Target, a DUF5666 domain-containing protein from Flavilitoribacter nigricans: MSMTRLLAALGLFMLTLNACSAPEKAPDHFIKGTVEGIQNGKDGYTAKIKTEDNETYFVTVSTANLSDPTQYKAVEIGSVIEVQGDEWTMGEDKQITVRQMK

Starting binder, a nanobody, numbered sequentially along the chain: QVQLVESGGGLVQAGGSLRLSCAASGYTISTANMGWFRQAPGKEREGVAAMLAGGGIILYADSVKGRFTISRDKGKNTVYLQMDSLKPEDTATYYCAAQERYSTYSTWRHWGQGTQVTVSS

The two are predicted to dock like this:
């Protein structure tokens, strides 16, 4: 387990709430949503998706982040996609760094 | 062993600029997920800019779009945050962080010590 001693006081507050001594695992559930917006990048895209529960996520898909790069597929406005990955927050926006997609 | 070291914080008047640096060691940023986060007193830490997929995808929080620019120098293994048109609301401790690319571990695991940015009115 790699914890930065001095800086871990702040990072540990965010990270260690879930840690005992084993590495924390990424969520294994999929989030399903309808694509409402797409911002393409050089190596992938970020899609704004809306779930059936009316939750908004910004999901970033790139072969560099996928556990299996062959899962990569482009999307269009209106596509329904299912993604699993690392959940985090930027400003007020819920983010997913996509690790798997269906 | 990954280490991230921020520098470049300071006191600046509203409307001014600062450039933060994050020097990485034990970790190659050219293929990495890197981010800048900030935390103001009494508030939760929030992401403000990210350079994902080795730089192919760049994200900004709405509150900083058009004012902040994330960039990198691969040769120096360093990530930057150029902060222009600074506002008192940008006052916070700023942290560099790395998110593992090929990991079963949740979220951002490596963090710098932070550098203080104070914007006076």
């Amino acid at each position: 387990m790699s914890m930065t001693r001095l800086l871990a006081a702040l990072g540990l507050f965010m990270l260690t709430l879930n840690a005992c001594s084993a590495p924390e695992k990424a969520p294994d559930h999929f989030i399903k949503g309808t694509v409402e917006g797409i911002q393409n990048g050089k190596d992938g895209y970020t899609a704004k998706i809306k779930t059936e529960d009316n939750e908004t996520y910004f999901v970033t898909v790139s072969t560099a982040n996928l556990s299996d790069p062959t899962q990569y597929k482009a999307v269009e406005i209106g596509s329904v996609i299912e993604v699993q990955g690392d959940e985090w927050t930027m400003g007020e926006d819920k983010q997913i760094t996509v690790r798997q997609m269906k | 062993q990954v280490q991230l070291v921020e520098s470049g914080g300071g006191l600046v008047q509203a409307g001014g600029s600062l450039r933060l640096s994050c020097a990485a060691s034990g970790y190659t940023i050219s293929t990495a997920n890197m981010g800048w986060f900030r935390q103001a007193p009494g508030k939760e830490r929030e992401g403000v800019a990210a350079m994902l997929a080795g730089g192919g995808i760049i994200l900004y929080a709405d509150s900083v779009k058009g004012r902040f620019t994330i960039s990198r120098d691969k040769g120096k293994n360093t990530v930057y945050l150029q902060m222009d048109s600074l506002k008192p609301e940008d006052t916070a401790t700023y942290y560099c962080a790395a998110q593992e690319r090929y990991s079963t571990y949740s979220t951002w695991r490596h963090w710098g010590q932070g550098t203080q940015v104070t914007v006076s009115s």

All structures and binding outcomes here are computed, not measured, and any of them could be wrong.

## Design 1: A53G

When A53G is introduced into the starting design, which serves as the first current lead, predicted binding to the target improves. Position 53 sits in the binder's CDR2. Ala53 makes only light contact with the target's Asp43, Ser62, Ala64 and Asn65, and Gly53 touches the same four residues just as lightly. Elsewhere, the binder's Ile57 loses its packing against the target's Tyr45. The contacts therefore don't account for the gain, though glycine's smaller size may suit this spot. The mutation is carried forward, and A53G becomes the current lead.

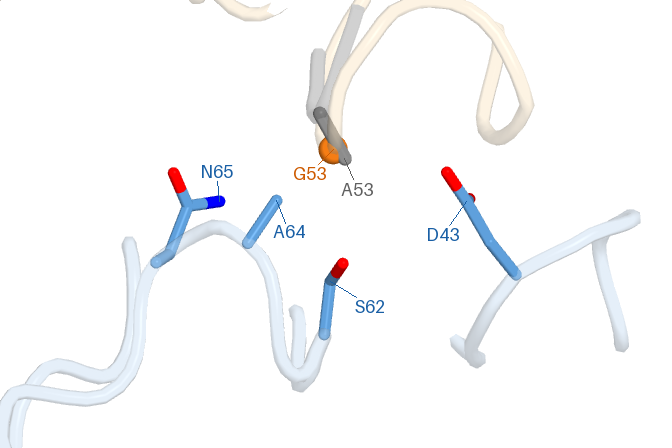
Close-up of A53G, with the old side chain in gray, the new one in orange and the target's Asp43, Ser62, Ala64 and Asn65 in blue. These views use one predicted model apiece and draw its polar contacts as dashes; only those that persist from model to model count as bonds in the text.

## Design 2: S106D

Annotation for the binder: S106D is predicted to make it bind the target no differently. Position 106 lies in CDR3, where the side chain of Ser106 just grazes the target's Glu24. Asp106 has no lasting contact with the target at all. Aspartate and Glu24 are both negatively charged, so no attraction would be expected between them, and the contact given up was slight to begin with. The current lead stays as it was, with serine at 106.

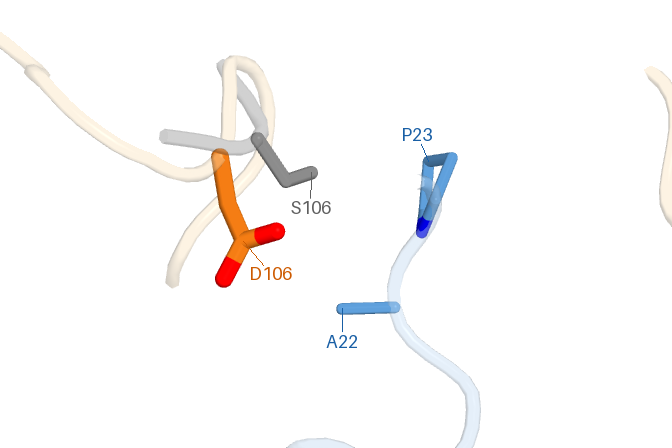
Close-up of S106D, with the old binder laid onto the new pose and the target's Ala22 and Pro23 drawn.

## Design 3: A50L, I58F, W108T

Honestly, the A50L, I58F, W108T mutant looks like a big step backward in the predictions. In CDR2, Ala50 lightly touches the target's Trp88 and Met90, and Leu50 fills in against both. Ile58, also in CDR2, brushes the target's Gln39, and Phe58 does the same. In CDR3, Trp108 stacks its bulk against the target's Trp88, whereas Thr108 rests on the target's Pro23 instead. The binder's Gly47 also loses its backbone pairing with the target's Gly91, and the binder's Gln99 loses both its hydrogen bond and its packing with the target's Thr97. Threonine cannot replace tryptophan's broad aromatic surface, which may be part of the problem, but the three mutations came together and none can be blamed alone. The current lead is unchanged.

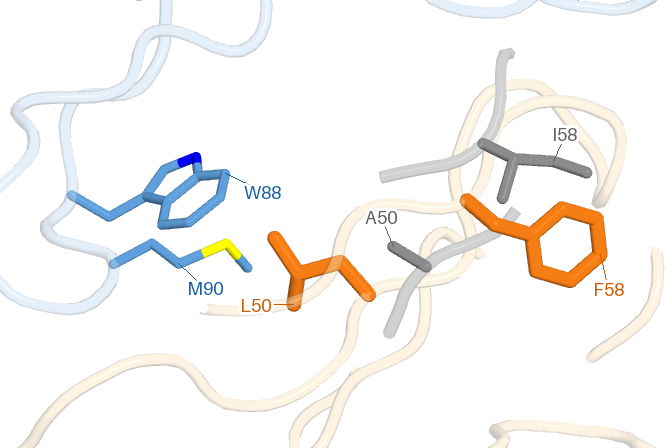
Close-up of A50L and I58F beside the target's Trp88 and Met90.

## Design 4: L59Q

Here's the takeaway for L59Q: predicted binding deteriorates. Leu59, in CDR2, is a greasy side chain resting on the target's Thr46 and Met90. Gln59 still covers both and adds hydrogen bonds to the target's Gln39 and Thr46. Nearby, the binder's Ile57 picks up packing on the target's Tyr45, and the binder's Ser106 gains a backbone pairing with the target's Glu24. On paper that is more contact, not less, so the list alone doesn't explain the loss. One plausible reason is that polar glutamine pays a price for giving up water that leucine does not. Leucine stays at 59 in the current lead.

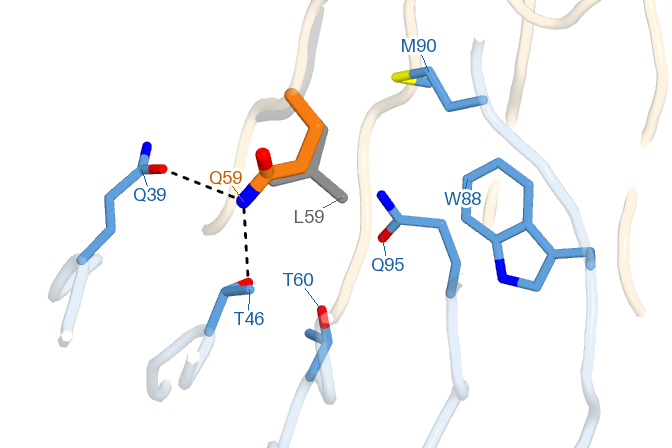
Close-up of L59Q with the target's Gln39, Thr46, Thr60, Trp88, Met90 and Gln95.

## Design 5: S106N

As a result of S106N, predicted affinity toward the target is neither gained nor lost. This is CDR3 position 106 again, where Ser106 skims the target's Glu24. Asn106 is larger but still polar and uncharged, and it makes only glancing contact with the target's Pro23 and Glu24. One weak contact has been exchanged for another, which probably explains the flat result. The current lead keeps its serine.

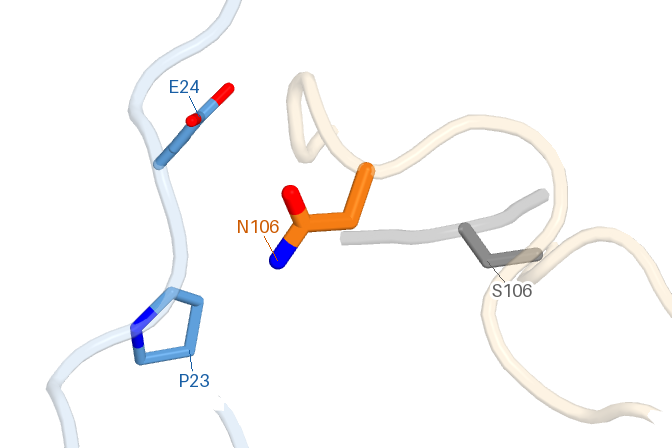
Close-up of S106N with the target's Pro23 and Glu24.

## Design 6: I57D, L59I, Y102W

The I57D, L59I, Y102W variant's affinity probably sinks far below the current lead. In the lead, the CDR2 residue Ile57 packs against the target's Gly44 and Thr60, its neighbor Leu59 covers the target's Thr46 and Met90, and Tyr102 in CDR3 lightly touches the target's Arg99. For the variant, the modelled placement is too uncertain for any new contact to be trusted. Putting a charged aspartate where a greasy isoleucine packed is a plausible source of trouble, but the three mutations cannot be separated. The current lead stands.

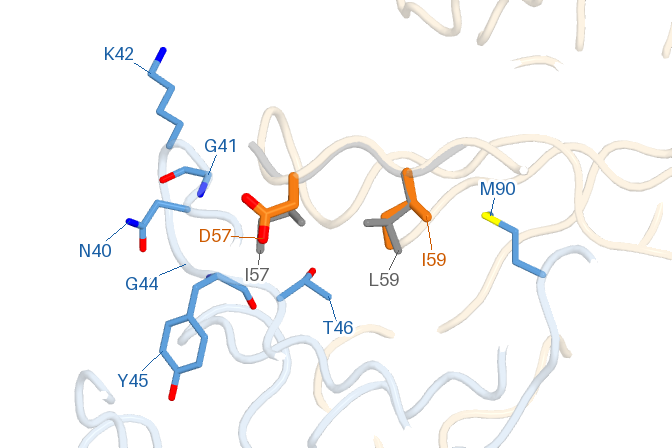
Close-up of I57D and L59I, with the variant laid onto the earlier design's pose and the target's Asn40, Gly41, Lys42, Gly44, Tyr45, Thr46 and Met90 drawn.

## Design 7: G53S, G56D

When G53S and G56D are introduced together into the current lead, predicted binding to the target declines sharply. Both positions are in CDR2. Gly53 makes light contact with the target's Asp43, Ser62, Ala64 and Asn65, while Ser53 forms a hydrogen bond to Ser62. Gly56 pairs backbone to backbone with the target's Lys42. Asp56 instead packs on the target's Gly41 and Lys42, and its side chain hydrogen-bonds to the backbone of Lys42. The binder also shifts on the target, and its Ile57 gains packing on the target's Tyr45. Asp56 now sits near the target's Asp43, and repulsion between these two negative charges may contribute, though the pair of mutations doesn't isolate it. The lead keeps both glycines.

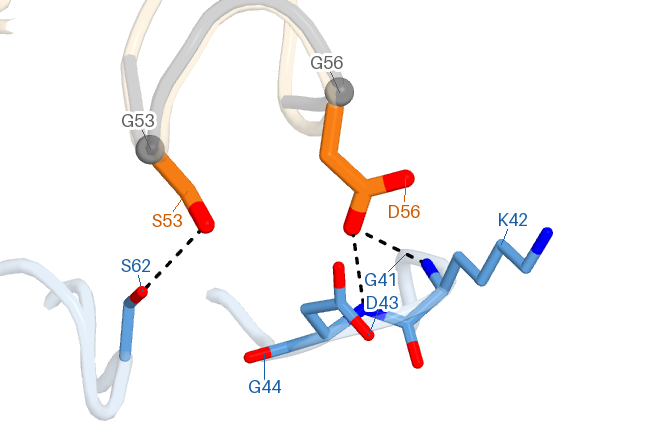
Close-up of G53S and G56D, with the old binder laid onto the new pose and the target's Gly41, Lys42, Asp43, Gly44 and Ser62 drawn.

## Design 8: Y102G

Annotation for the binder: Y102G is expected to make it bind the target no differently. Tyr102, in CDR3, only lightly touches the target's Arg99, and Gly102 does much the same. Next door, the backbone of the binder's Arg101 loses its hydrogen bond to Arg99. Since the tyrosine side chain was doing so little, removing it probably costs little. The current lead retains Tyr102.

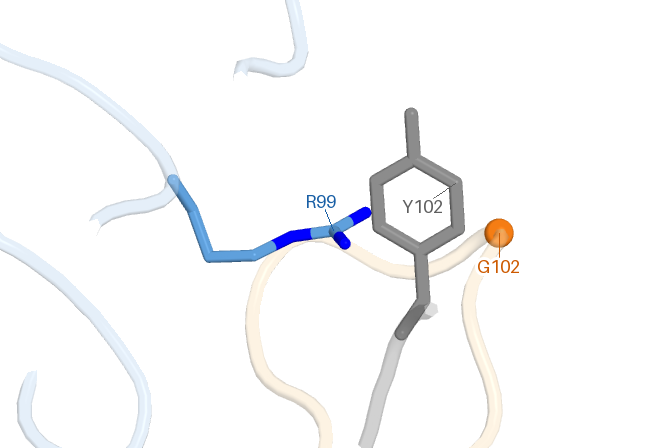
Close-up of Y102G, with the old binder laid onto the new pose and the target's Arg99 drawn.

## Design 9: N33L, A50Y, S106I

Honestly, the N33L, A50Y, S106I mutant looks like a large step backward by prediction. In the lead, Asn33 in CDR1 hydrogen-bonds to the target's Asn65, Ala50 in CDR2 lightly touches the target's Trp88 and Met90, and Ser106 in CDR3 grazes the target's Glu24. The variant's modelled placement is too uncertain to read any replacement contacts. Leucine's side chain cannot hydrogen-bond, so losing the link to Asn65 may hurt, but the other two mutations could matter as much. The current lead is kept.

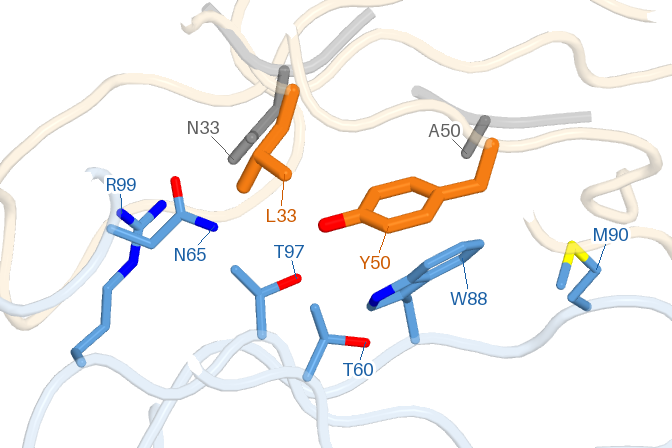
Close-up of N33L and A50Y with the target's Thr60, Asn65, Trp88, Met90, Thr97 and Arg99.

## Design 10: G53Y

Here's the takeaway for G53Y: predicted binding deteriorates badly. In CDR2, Gly53 makes light contact with the target's Asp43, Ser62, Ala64 and Asn65. Tyr53 packs firmly on the target's Thr60, Ser62, Ala64 and Asn65. Two other binder residues gain packing as well, Ile57 on the target's Tyr45 and Tyr105 on the target's Pro23. These added contacts don't explain the drop. The likeliest inference is that so large a side chain fits poorly here. Gly53 remains in the lead.

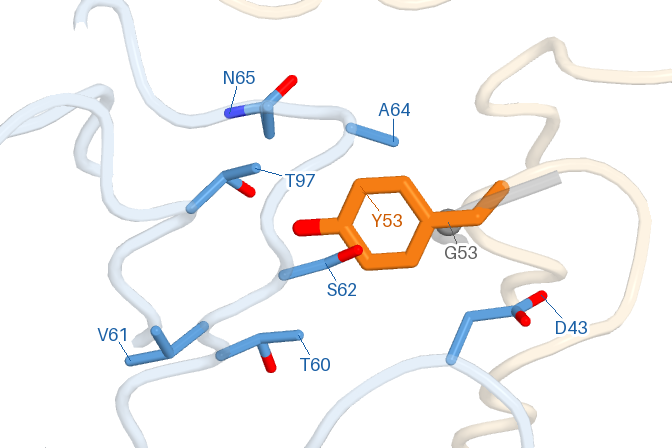
Close-up of G53Y, with the old binder laid onto the new pose and the target's Asp43, Thr60, Val61, Ser62, Ala64, Asn65 and Thr97 drawn.

## Design 11: Y102R, T107G

As a result of Y102R and T107G together, predicted affinity toward the target is gained. Both positions are in CDR3. Where Tyr102 only touched the target's Arg99, Arg102 packs on the target's Ser67 and pairs backbone to backbone with the target's Ala64. Thr107 packed on the target's Asp86 and Glu87, while Gly107 makes a backbone hydrogen bond to Asp86. The binder's Ser106 also gains a hydrogen bond to Asp86, although Arg101 loses its backbone bond to the target's Arg99. The firmer contacts around Ala64 and Asp86 plausibly help, but the credit can't be divided between the two mutations. Both are carried forward in the new current lead.

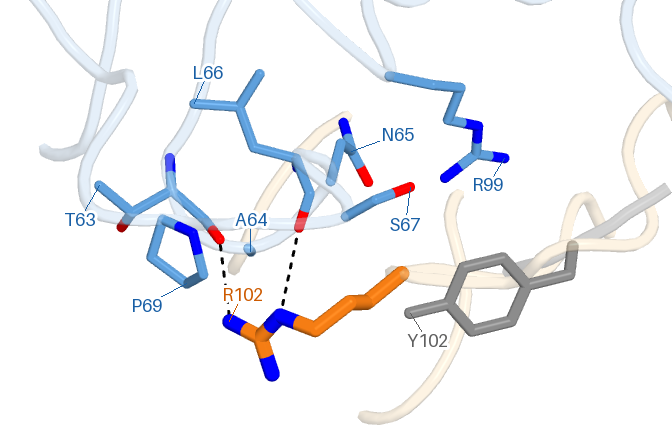
Close-up of Y102R, with the old binder laid onto the new pose and the target's Thr63, Ala64, Asn65, Leu66, Ser67, Pro69 and Arg99 drawn.

## Design 12: G53D

The G53D variant's affinity probably sinks below the current lead. Gly53, in CDR2, touches the target's Asp43, Ser62, Ala64 and Asn65 lightly. Asp53 packs on Asp43 and Ser62 and hydrogen-bonds to Ser62, and the binder's Ile57 gains packing on the target's Tyr45. Against that, Asp53 brings a negative charge close to the target's Asp43, and the binder's Gly54 loses its backbone hydrogen bond to that same residue. Charge repulsion is a reasonable explanation. The lead keeps Gly53.

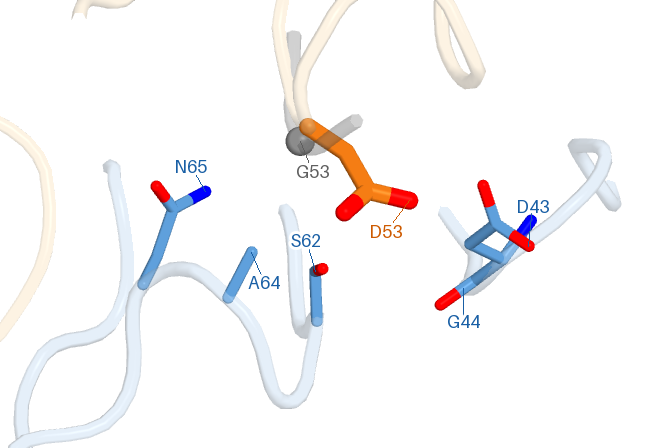
Close-up of G53D with the target's Asp43, Gly44, Ser62, Ala64 and Asn65.

## Design 13: N33S, Y105S, R109Q

When N33S, Y105S and R109Q are introduced into the current lead, predicted binding to the target declines sharply. In CDR1, Asn33 hydrogen-bonds to the target's Asn65, but Ser33 only touches it. In CDR3, Tyr105 lightly contacts the target's Glu24, while Ser105 lightly contacts the target's Asp86. Arg109 has no lasting target contact, and Gln109 just reaches Asp86. Three binder residues, Gln99, Ser106 and Gly107, lose their hydrogen bonds to Asp86. There are gains too: Leu52 packs on the target's Trp88, Ile57 on Tyr45, and the backbone of Gly53 bonds to Asn65. The lost polar contacts probably outweigh these, but no single mutation can be held responsible. The current lead stays.

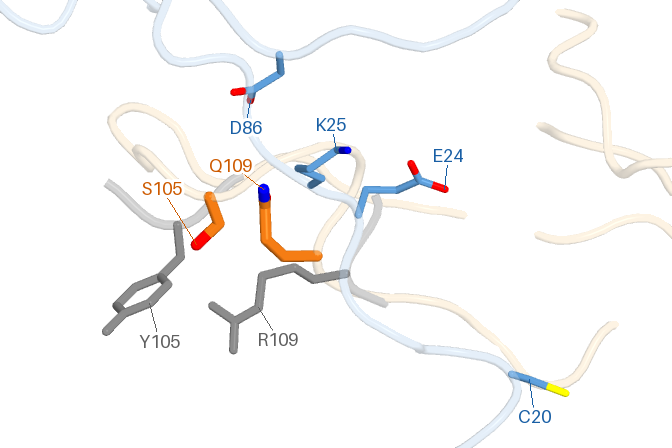
Close-up of Y105S and R109Q with the target's Cys20, Glu24, Lys25 and Asp86.

## Design 14: N33D, R101L, S106R

Annotation for the binder: N33D, R101L and S106R together are predicted to make it bind the target better. In CDR1, Asp33 keeps the hydrogen bond to the target's Asn65 that Asn33 made. In CDR3, Leu101 packs on the target's Ala64 as Arg101 did, and adds backbone hydrogen bonds to Asn65 and Arg99. Ser106 had a backbone pairing with the target's Glu24 and a hydrogen bond to Asp86. Arg106 gives these up for packing and a salt bridge with Glu24.

Among the binder's other residues, Leu52 gains packing on the target's Trp88, Ile57 on Tyr45, and Gly53 a backbone bond to Asn65. Gly54, Gln99 and Arg102 lose bonds to Asp43, Asp86 and Ala64 respectively. The attraction between Arg106 and Glu24 is a natural candidate for the gain, but the trio doesn't isolate it. All three mutations enter the new current lead.

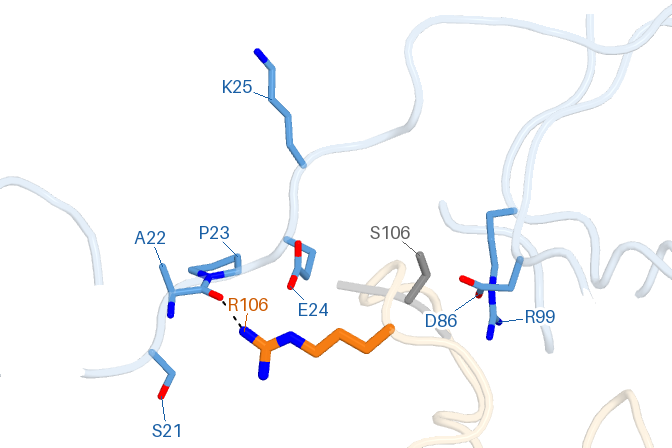
Close-up of S106R with the target's Ser21, Ala22, Pro23, Glu24, Lys25, Asp86 and Arg99.

## Design 15: G107F

Honestly, the G107F mutant looks like a step backward in the predictions. Gly107, in CDR3, makes a backbone hydrogen bond to the target's Asp86. Phe107 instead packs on the target's Asp86, Trp88 and Thr97. The binder's Gln99 loses both its hydrogen bond and its packing with Thr97, and Glu100 loses its backbone bond to the target's Arg99. In return, Ser103 gains a backbone bond to Arg99, Tyr105 packs on the target's Pro23, and Arg106 pairs through its backbone with Glu24. Phenylalanine's bulk probably crowds out Gln99. Gly107 stays in the current lead.

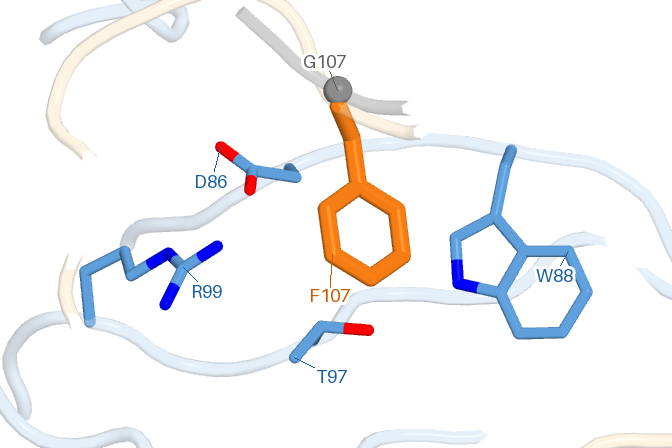
Close-up of G107F, with the old binder laid onto the new pose and the target's Asp86, Trp88, Thr97 and Arg99 drawn.

## Design 16: Q99W

Here's the takeaway for Q99W: predicted binding deteriorates badly. Gln99, in CDR3, both packs on and hydrogen-bonds to the target's Thr97. Trp99 packs on the target's Asp86, Trp88 and Thr97, but the hydrogen bond is gone and the binder shifts on the target. Gly53 and Glu100 lose backbone bonds to the target's Asn65 and Arg99, and Ile57 loses its packing on Thr60. The binder's Arg106 also ends up against the target's Arg99, two positive charges side by side. Tryptophan is probably too large here. The current lead is unchanged.

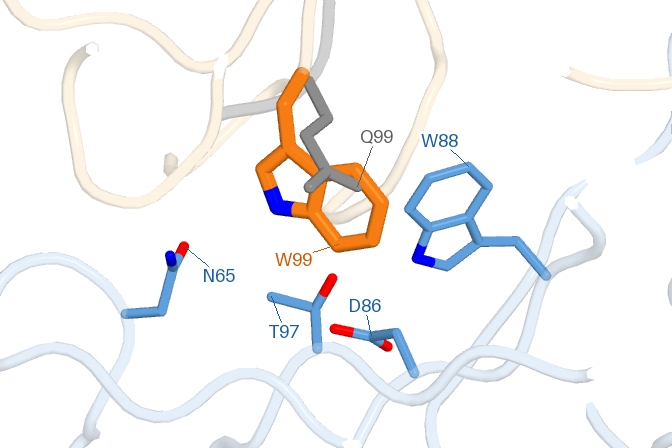
Close-up of Q99W, with the old binder laid onto the new pose and the target's Asn65, Asp86, Trp88 and Thr97 drawn.

## The best design

The best design overall is the one that added N33D, R101L and S106R to A53G, Y102R and T107G. It is predicted to bind far better than the starting nanobody. Its sequence: QVQLVESGGGLVQAGGSLRLSCAASGYTISTADMGWFRQAPGKEREGVAAMLGGGGIILYADSVKGRFTISRDKGKNTVYLQMDSLKPEDTATYYCAAQELRSTYRGWRHWGQGTQVTVSS

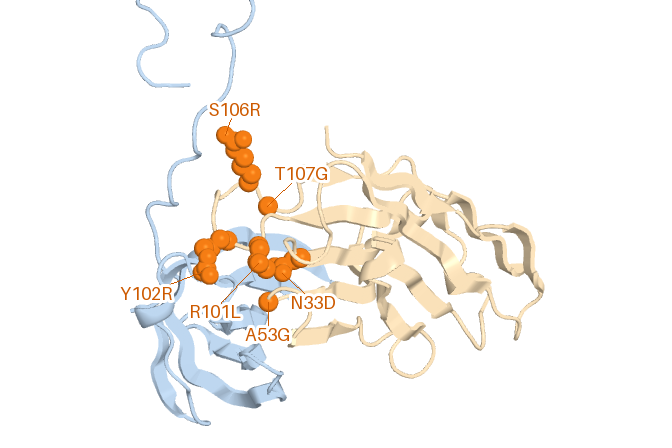
The whole final complex, with the target in pale blue, the binder in pale orange and the side chains that differ from the start as orange spheres.

## What this target wants from a binder

In CDR2, the predictions favor glycine at 53. Alanine does less well, tyrosine and aspartate each do worse on their own, and serine fails alongside G56D. Bulk and negative charge near the target's Asp43 are best avoided. Gly56 offers a backbone pairing with Lys42, though its replacement was only tried together with G53S. Leu59 should stay greasy, since glutamine is worse despite its extra hydrogen bonds. Ile57 probably should too, but its only replacement came in a failing trio.

In CDR3, Gln99 suits Thr97 by combining packing with a hydrogen bond, and tryptophan there is strongly disfavored. Position 107 favors glycine over phenylalanine; the earlier change from threonine helped only as part of a pair. At 106, aspartate and asparagine make no difference, while arginine, a good charge match for Glu24, appears in a winning trio. Arginine at 102 and leucine at 101 also arrived in winning combinations, so their own shares are unknown. Trp108 against the target's Trp88 looks worth keeping, with the same caution.

In CDR1, position 33 wants a side chain that hydrogen-bonds to Asn65. Asparagine and aspartate both do so, whereas leucine and serine appear only in failing sets. Overall, the predictions favor small residues where the fit is close, greasy ones over Thr46, Thr60 and Met90, and positive charge facing Glu24. More contacts alone are no guide: several mutations that added packing or hydrogen bonds are still predicted to bind worse.